# An antibody on the strands of a thioesterase

Let's begin with a methionine. Its flexible, nonpolar side chain is a kind we often find inside proteins, yet here it sits on a surface strand, in a site full of polar and charged residues. That surface belongs to our target, a thioesterase from a Chloroflexota bacterium, and our binder is an antibody Fv. Every structure and binding effect we discuss is computed rather than measured.

Here is the target: MSVEVGMQTSWQKQVDAEMTADRWGNKGVMVLATPTLVGLLEGTAVRAIADHLEPGWATVGTHIDLRHLKATPVGDTLTLMAEVTAVDGRRVTFHVKAEDSTGVAGEGTHERVVIELARFLQRVGPTG

And here is the starting antibody: VH: EVQLVQSGAEVKKPGESLKISCKGSGYTFTFYRMHWVRQAPGQRLEWMGSINPTTGTPAYNQKFKDRFVFSLDTSVSTAYLQISSLKAEDTAVYYCARDERGAMAYWGQGTTVTVSS VL: DIQMTQSPSSVSASVGDRVTITCSASQGEFNLLNWYQQKPGKAPKLLIYHASSLESGVPSRFSGSGSGTDFTLTISSLQPEDFATYYCQYQESIPFTFGGGTKLEIK

A model of the two together, with the target as the first chain:
């Protein structure tokens, strides 16, 4: 409801072995996996606005455009960032970014839609 | 409109210190990494390092880990470069530049530093 | 440290000419090679990012190509305002080294 342009958050996460391309079937490639980075940045966007949604409301992701700019090794620390850049009704657009100890590791945009959770789950669930 | 405005030119003697400011406006200051780039007279551009906009943690070119300190004051949207124990070889133009997508898309106007006895 | 070799170091050309500048990096995988233009007394201006992407507001006569370690900036039809020094820079791993520059002089 009160989601506004400029809302933002950041947090840090150390890259561990569970987060690597190796765990996505790319055997031996022990650097941060692109899908893991996407998931972390989606979660960062969720964090950025969570306290500004009414009880019983949430968001669902509808678009992500991310460039994974460089490899980040196990043990390095990511700074994960998201900022609301546009609000159009229930559609919220974010600028998302990840940095490691040497600079920007990933950057892009993400879109989410604000939904009433109970009604949404009923609509998408198996019902006859 | 994104703008980076740097402090004015400095004339200094060897052994002195100085602090260059770079004030960002028109954007969320804490979201964009700030680089520092040096250019001595007649020389190529030289990357000095950058600073994490959220944590203030710097990443230095190892050549510049001594005597050069990057910092931020987010309350006034300003990045700083502090140089101590100035040497004649520090004579240069110093630029701040804002990162976007792994490129330096926005630049300050430069601060000319002259160190002479 | 990554080493950047830029050539030629200078070139003199006429308005309307096609100009090609090359840049080689000692290592690199992800094409994070950027091109900058710098006019005397001015800050650099980003032209091309990620080897081939044209920065907003830059004339379409500028283009970039290449991959891995070998890259090219092309000006397809040289204009009088293109007199400047051009720098490449690889921004994949620190230090983010600039090339030595190419000074372009208009005859």
């Amino acid at each position: 409801m009160s989601v506004e342009v400029g809302m933002q958050t950041s947090w840090q996460k150390q890259v561990d072995a569970e987060m690597t391309a190796d765990r996505w079937g790319n055997k031996g490639v022990m650097v941060l996996a692109t899908p893991t980075l996407v998931g972390l940045l989606e979660g960062t966007a969720v964090r950025a606005i969570a306290d500004h949604l009414e009880p019983g409301w949430a968001t669902v992701g509808t678009h992500i455009d991310l460039r994974h700019l460089k490899a980040t090794p196990v043990g390095d620390t990511l700074t994960l960032m998201a900022e609301v850049t546009a609000v159009d009704g229930r559609r919220v657009t974010f600028h998302v970014k990840a940095e490691d100890s040497t600079g920007v590791a990933g950057e892009g945009t993400h879109e989410r839609v604000v939904i009433e959770l109970a009604r949404f789950l009923q609509r998408v669930g198996p019902t006859g | 409109e994104v703008q980076l405005v740097q402090s004015g030119a400095e004339v200094k003697k060897p052994g002195e210190s100085l602090k260059i400011s770079c004030k960002g406006s028109g954007y969320t200051f804490t979201f964009y990494r700030m680089h520092w780039v040096r250019q001595a007279p007649g020389q190529r551009l030289e990357w000095m390092g950058s600073i994490n906009p959220t944590t203030g943690t710097p990443a230095y070119n190892q050549k510049f880990k001594d005597r050069f300190v990057f910092s931020l004051d987010t309350s006034v949207s300003t990045a700083y470069l502090q140089i101590s124990s100035l040497k004649a070889e520090d004579t240069a133009v110093y630029y701040c530049a804002r990162d976007e997508r792994g490129a330096m898309a926005y630049w300050g106007q430069g601060t000319t530093v002259t160190v002479s006895s | 440290d990554i080493q950047m070799t830029q050539s030629p170091s200078s070139v003199s050309a006429s308005v309307g000419d096609r100009v090609t500048i090359t840049c080689s990096a000692s290592q690199g995988e992800f094409n994070l090679l950027n091109w900058y233009q710098q006019k005397p007394g001015k800050a650099p201006k980003l032209l091309i990012y990620h080897a081939s992407s044209l920065e907003s507001g830059v004339p379409s006569r500028f283009s970039g190509s290449g991959s891995g370690t070998d890259f090219t900036l092309t000006i397809s039809s040289l204009q009088p305002e293109d007199f400047a020094t051009y720098y490449c820079q690889y921004q994949e791993s620190i230090p983010f080294t600039f090339g030595g520059g190419t000074k372009l002089e208009i005859k």

Antibody residues carry H: for the heavy chain or L: for the light chain, and target residues have no prefix. Numbering runs sequentially along each chain, without an antibody scheme. Each variant is built on the best design so far and compared with it.

## Where CDR-L2 and CDR-H1 meet the target

Our first variant has phenylalanine in place of L:His50, a CDR-L2 residue that only grazes the target's Arg67 and Leu69. The mutation is predicted to be severely damaging. No reliable bound arrangement emerges, so we have no new contacts to inspect. Histidine's polar ring may matter, but such faint contacts don't explain so large an effect.

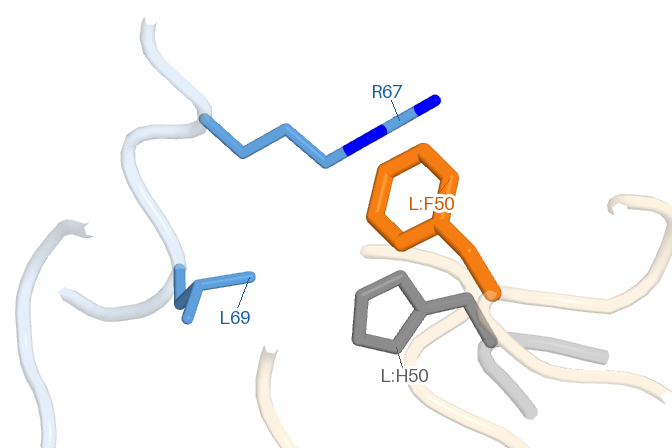
Phenylalanine (orange) in place of L:His50 (gray), with the target's Arg67 and Leu69 in blue. Only one of the repeated predictions is pictured each time, with dashes for its possible hydrogen bonds; the text counts only contacts that most of the models share.

In CDR-H1, consider isoleucine in place of H:Thr28, which rests against the target's Glu83 and hydrogen bonds to it. This one is predicted to be damaging. Isoleucine still touches Glu83 and also reaches Gln8, but the hydrogen bond is gone. Beside a carboxylate, a hydroxyl seems to be worth more than extra hydrocarbon.

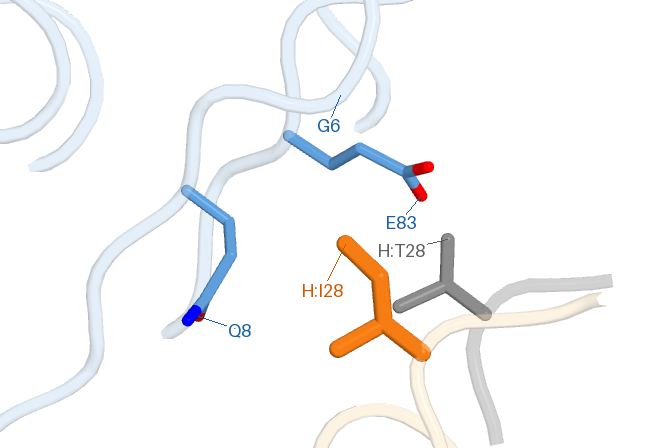
Isoleucine in place of H:Thr28, near the target's Gln8 and Glu83.

Now take glutamate in place of H:Arg33, in the same loop. The arginine lies against the target's Glu99 and Gly103 and forms a salt bridge with Glu99. The prediction is that this is highly damaging, and the antibody can no longer be placed with confidence. We have probably exchanged an attraction for a repulsion between two acids.

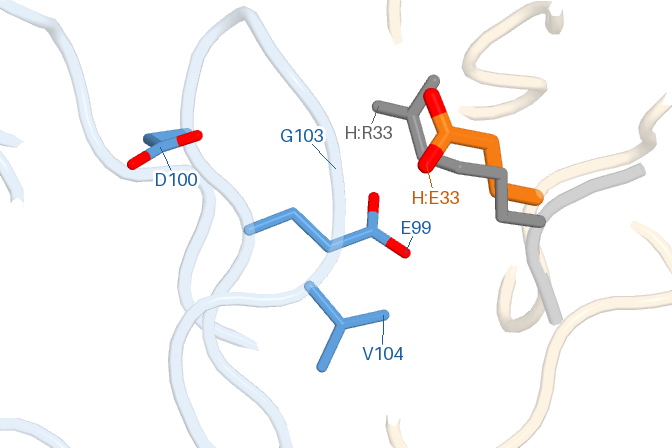
Glutamate in place of H:Arg33, with the target's Glu99, Asp100 and Gly103.

Next door, we have asparagine in place of H:Tyr32, which both leans on the target's His95 and hydrogen bonds to it. This is predicted to be very damaging, with no dependable model of the complex. Asparagine can form hydrogen bonds too, but it presumably lacks the reach and the broad ring that tyrosine offers His95.

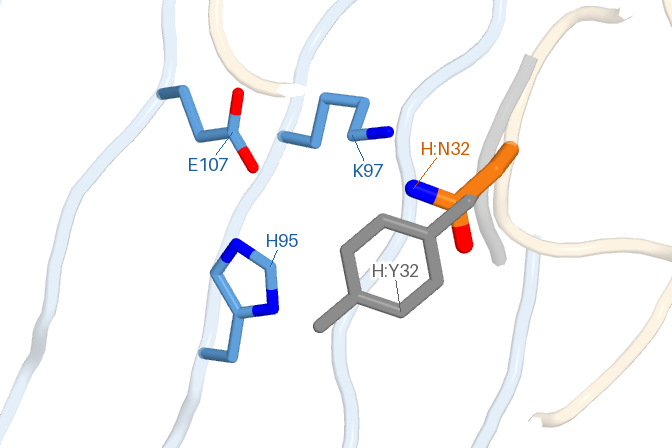
Asparagine in place of H:Tyr32, with the target's His95, Lys97 and Glu107.

## Around the target's Glu99 and Glu107

What about asparagine in place of H:Arg33? Here the salt-bridge partner of Glu99 becomes a short, neutral amide. The result is predicted to be strongly damaging, and the binding geometry is left uncertain. Asparagine brings no negative charge, so losing the arginine appears costly even without added repulsion.

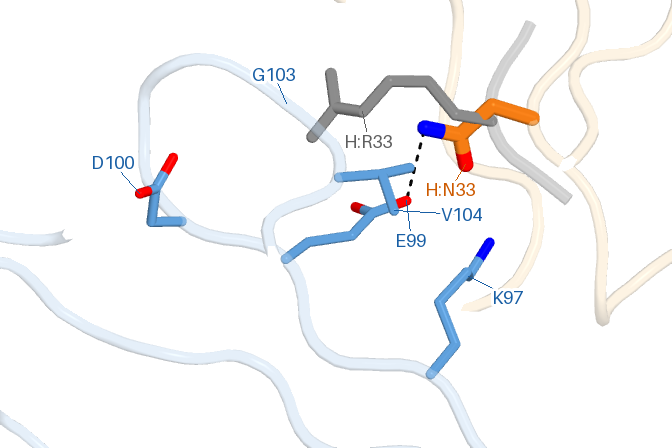
Asparagine in place of H:Arg33, with the target's Lys97, Glu99 and Gly103.

Over in CDR-H3, the next variant has leucine in place of H:Asp99, whose negative charge sits close to that of the target's Glu107. This mutation is predicted to be severely damaging, and it yields no trustworthy complex. The contacts don't account for this, since removing a like charge might be expected to help. Perhaps the aspartate supports the loop's shape or balances nearby positive charges.

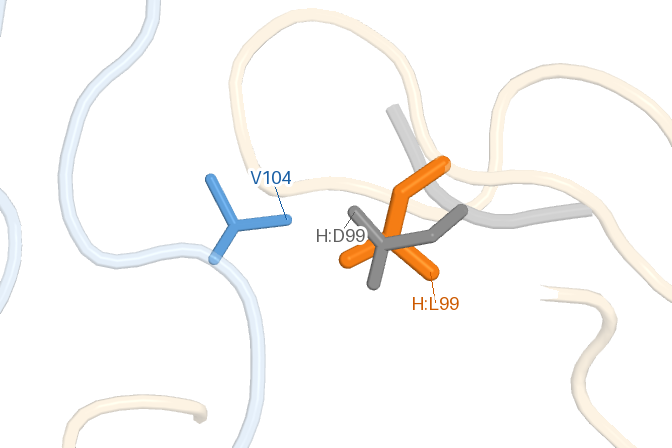
Leucine in place of H:Asp99, with the target's Val104.

Back in CDR-H1, try histidine in place of H:Arg33, the residue touching Glu99 and Gly103. Histidine is predicted to be highly damaging, again without a clear bound arrangement. Being shorter and mostly uncharged at neutral pH, it probably cannot reproduce the salt bridge. The starting antibody remains the best design so far.

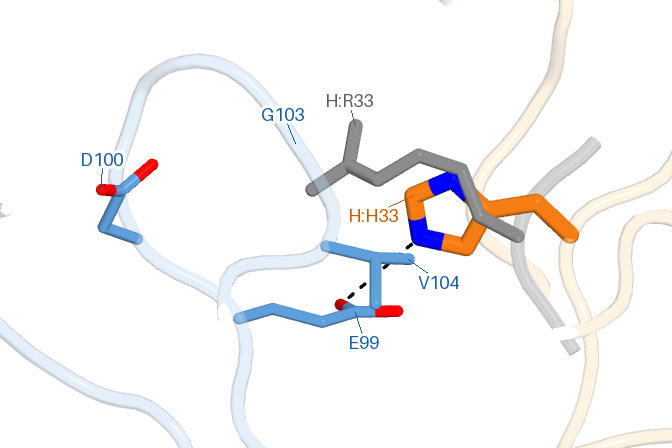
Histidine in place of H:Arg33, with the target's Glu99, Gly103 and Val104.

## The surfaces under CDR-H2 and CDR-H3

We move to CDR-H2, with valine in place of H:Thr54, which sits against the target's Thr79. This is predicted to be advantageous, and we carry it forward. Valine keeps the Thr79 contact and adds Ser10 and Met81, the methionine we began with. It has nearly threonine's shape, with a methyl where the hydroxyl was. That hydroxyl made no hydrogen bond to the target, so the exchange likely costs little and gives Met81 a nonpolar neighbour.

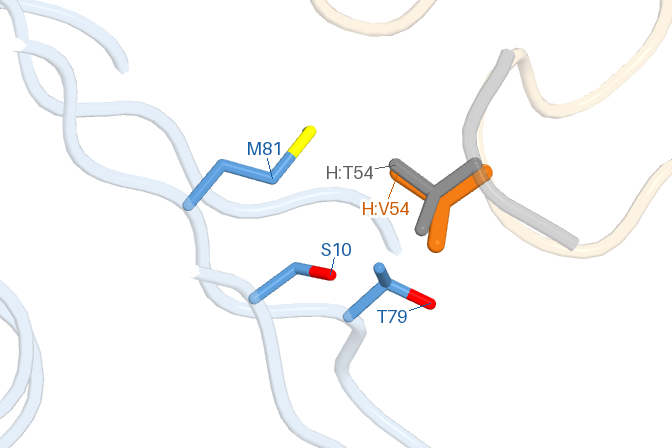
Valine in place of H:Thr54, with the target's Ser10, Thr79 and Met81.

Further along CDR-H2 comes isoleucine in place of H:Ala59, whose small side chain meets Thr102 in a target loop. The change is predicted to be damaging, so alanine stays. Isoleucine touches the same threonine and finds no new partner, which suggests that its bulk must be accommodated for no return.

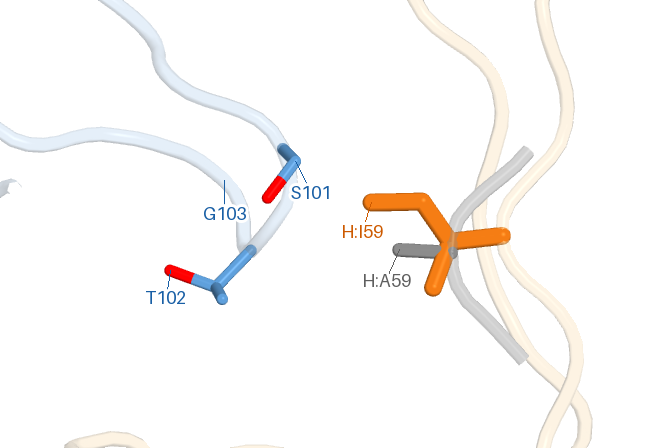
Isoleucine in place of H:Ala59, with the target's Ser101, Thr102 and Gly103.

Now consider tyrosine in place of H:Arg101, in CDR-H3. The arginine lies against the target's Glu107 and makes a backbone hydrogen bond to it. Tyrosine is predicted to be advantageous, and it joins H:Val54 in the best design so far. The backbone bond survives, while the residue now rests on Arg67, Glu107 and Gly108. A flat ring plausibly covers these strands better, and it also removes a positive charge from the vicinity of Arg67. Notice that the arginine had no salt bridge with Glu107 to lose.

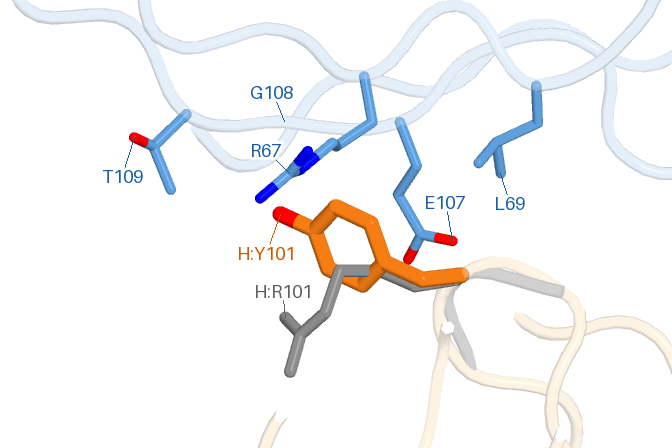
Tyrosine in place of H:Arg101, with the target's Arg67, Glu107 and Gly108.

Returning to CDR-H2, we put glutamate in place of H:Asn52, which hydrogen bonds to the target's Thr79. This variant is predicted to be very damaging, and we leave it behind. Glutamate touches Thr79 without that bond and comes up against the target's Glu99. A lost hydrogen bond and two neighbouring negative charges are the likely costs.

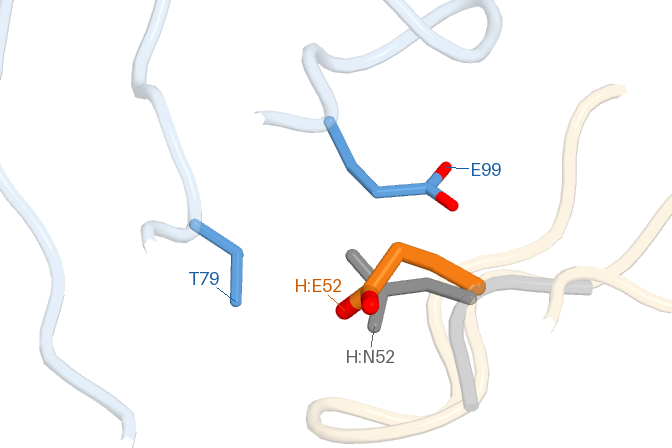
Glutamate in place of H:Asn52, with the target's Thr79 and Glu99.

## The strands facing CDR-H1 and CDR-H3

With H:Val54 and H:Tyr101 present, we meet asparagine in place of H:Arg33 again. The arginine in this design still touches Gly103 and forms its salt bridge with Glu99. Once more, the mutation is predicted to be strongly damaging.

This time we have a complex to examine. Asparagine hydrogen bonds to Glu99, and H:Asn52 switches its hydrogen bond from Thr79 to Glu99. H:Asp99 gains a salt bridge with the target's Lys97, while H:Val54 loses Ser10 and H:Ala59 loses Thr102. The new polar contacts apparently cannot replace arginine's combination of length and positive charge, which every substitute tried here lacks.

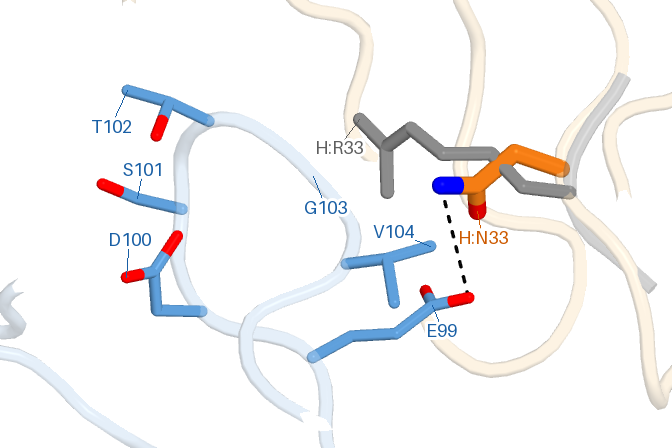
Asparagine in place of H:Arg33, alongside the target's stretch from Glu99 to Val104.

Staying in CDR-H1, take isoleucine in place of H:Phe31. The phenylalanine spreads across the target's Met81, Ala82, Glu83, His95, Val96 and Lys97, with a backbone hydrogen bond to Lys97. Replacing it is predicted to be severely damaging. Isoleucine retains the backbone bond but nestles only against Met81, and H:Thr28 loses its packing against Glu83. Being nonpolar seems insufficient here, probably because it takes the breadth of a ring to span both strands.

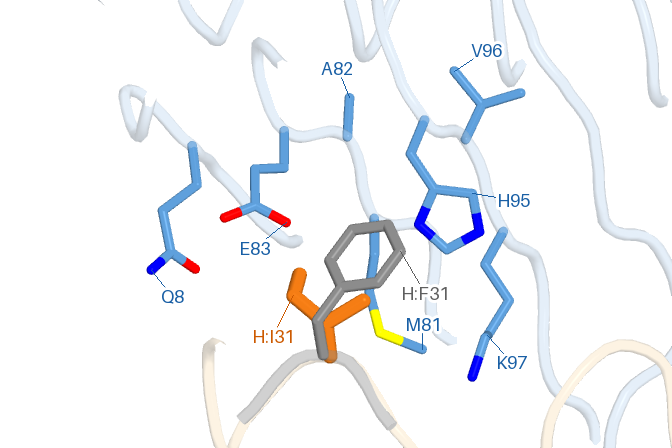
Isoleucine in place of H:Phe31, with the target's Met81, Glu83, His95 and Lys97.

In CDR-H3, we have arginine in place of H:Gly102, which just brushes the target's Leu69 and Glu107. The effect is predicted to be highly damaging, so glycine stays. Yet arginine reaches Leu69, Lys70 and Val104, and hydrogen bonds to the backbone of Val104. Those gains don't explain the outcome. The loop may need glycine's small size or backbone freedom, or the new charge may sit poorly beside Lys70.

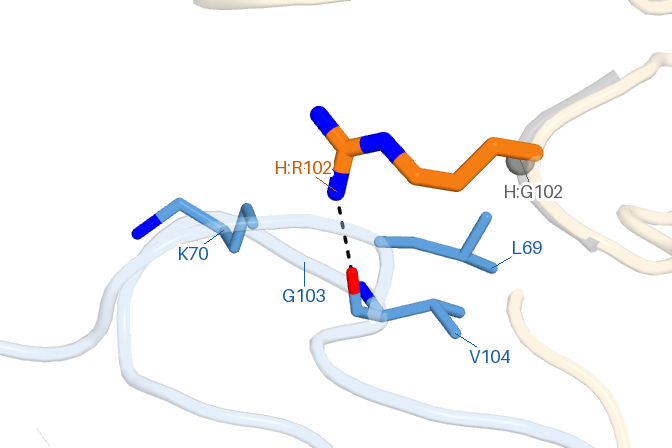
Arginine in place of H:Gly102, with the target's Leu69, Lys70 and Val104.

## The interface as a whole

The best design overall carries valine in place of H:Thr54 and tyrosine in place of H:Arg101. Together they are predicted to be strongly advantageous relative to the start, and the interface is modelled with confidence.

Here is that antibody: VH: EVQLVQSGAEVKKPGESLKISCKGSGYTFTFYRMHWVRQAPGQRLEWMGSINPVTGTPAYNQKFKDRFVFSLDTSVSTAYLQISSLKAEDTAVYYCARDEYGAMAYWGQGTTVTVSS VL: DIQMTQSPSSVSASVGDRVTITCSASQGEFNLLNWYQQKPGKAPKLLIYHASSLESGVPSRFSGSGSGTDFTLTISSLQPEDFATYYCQYQESIPFTFGGGTKLEIK

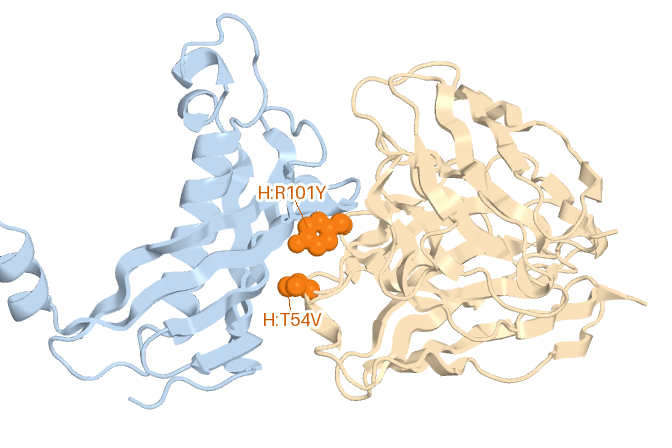
The final complex, with the target in pale blue, the antibody in pale orange, and the side chains of H:Val54 and H:Tyr101 as orange spheres.

So what does this target want from a binder? The predictions favor an interface anchored by CDR-H1. That means a broad aromatic ring at H:Phe31 over the strands bearing Met81 and Lys97, a hydrogen-bonding ring at H:Tyr32 against His95, and a long, positive side chain at H:Arg33 for Glu99. They also favor small, neutral hydrogen-bond partners, with H:Thr28 facing Glu83 and H:Asn52 facing Thr79.

Around those anchors, they favor compact, nonpolar H:Val54 beside Met81 and aromatic H:Tyr101 across Arg67, Glu107 and Gly108. The light chain adds L:Leu32 on Leu69 and L:Ile94 on Thr102, though no variant tests either.

The predictions argue against an acid next to the target's Glu99, against extra bulk at H:Ala59 or H:Gly102, and against nonpolar replacements for L:His50 or H:Asp99, however dispensable their contacts look. On this surface, they favor added packing where it leaves the existing hydrogen bonds and salt bridge intact and suits the shape of the loop.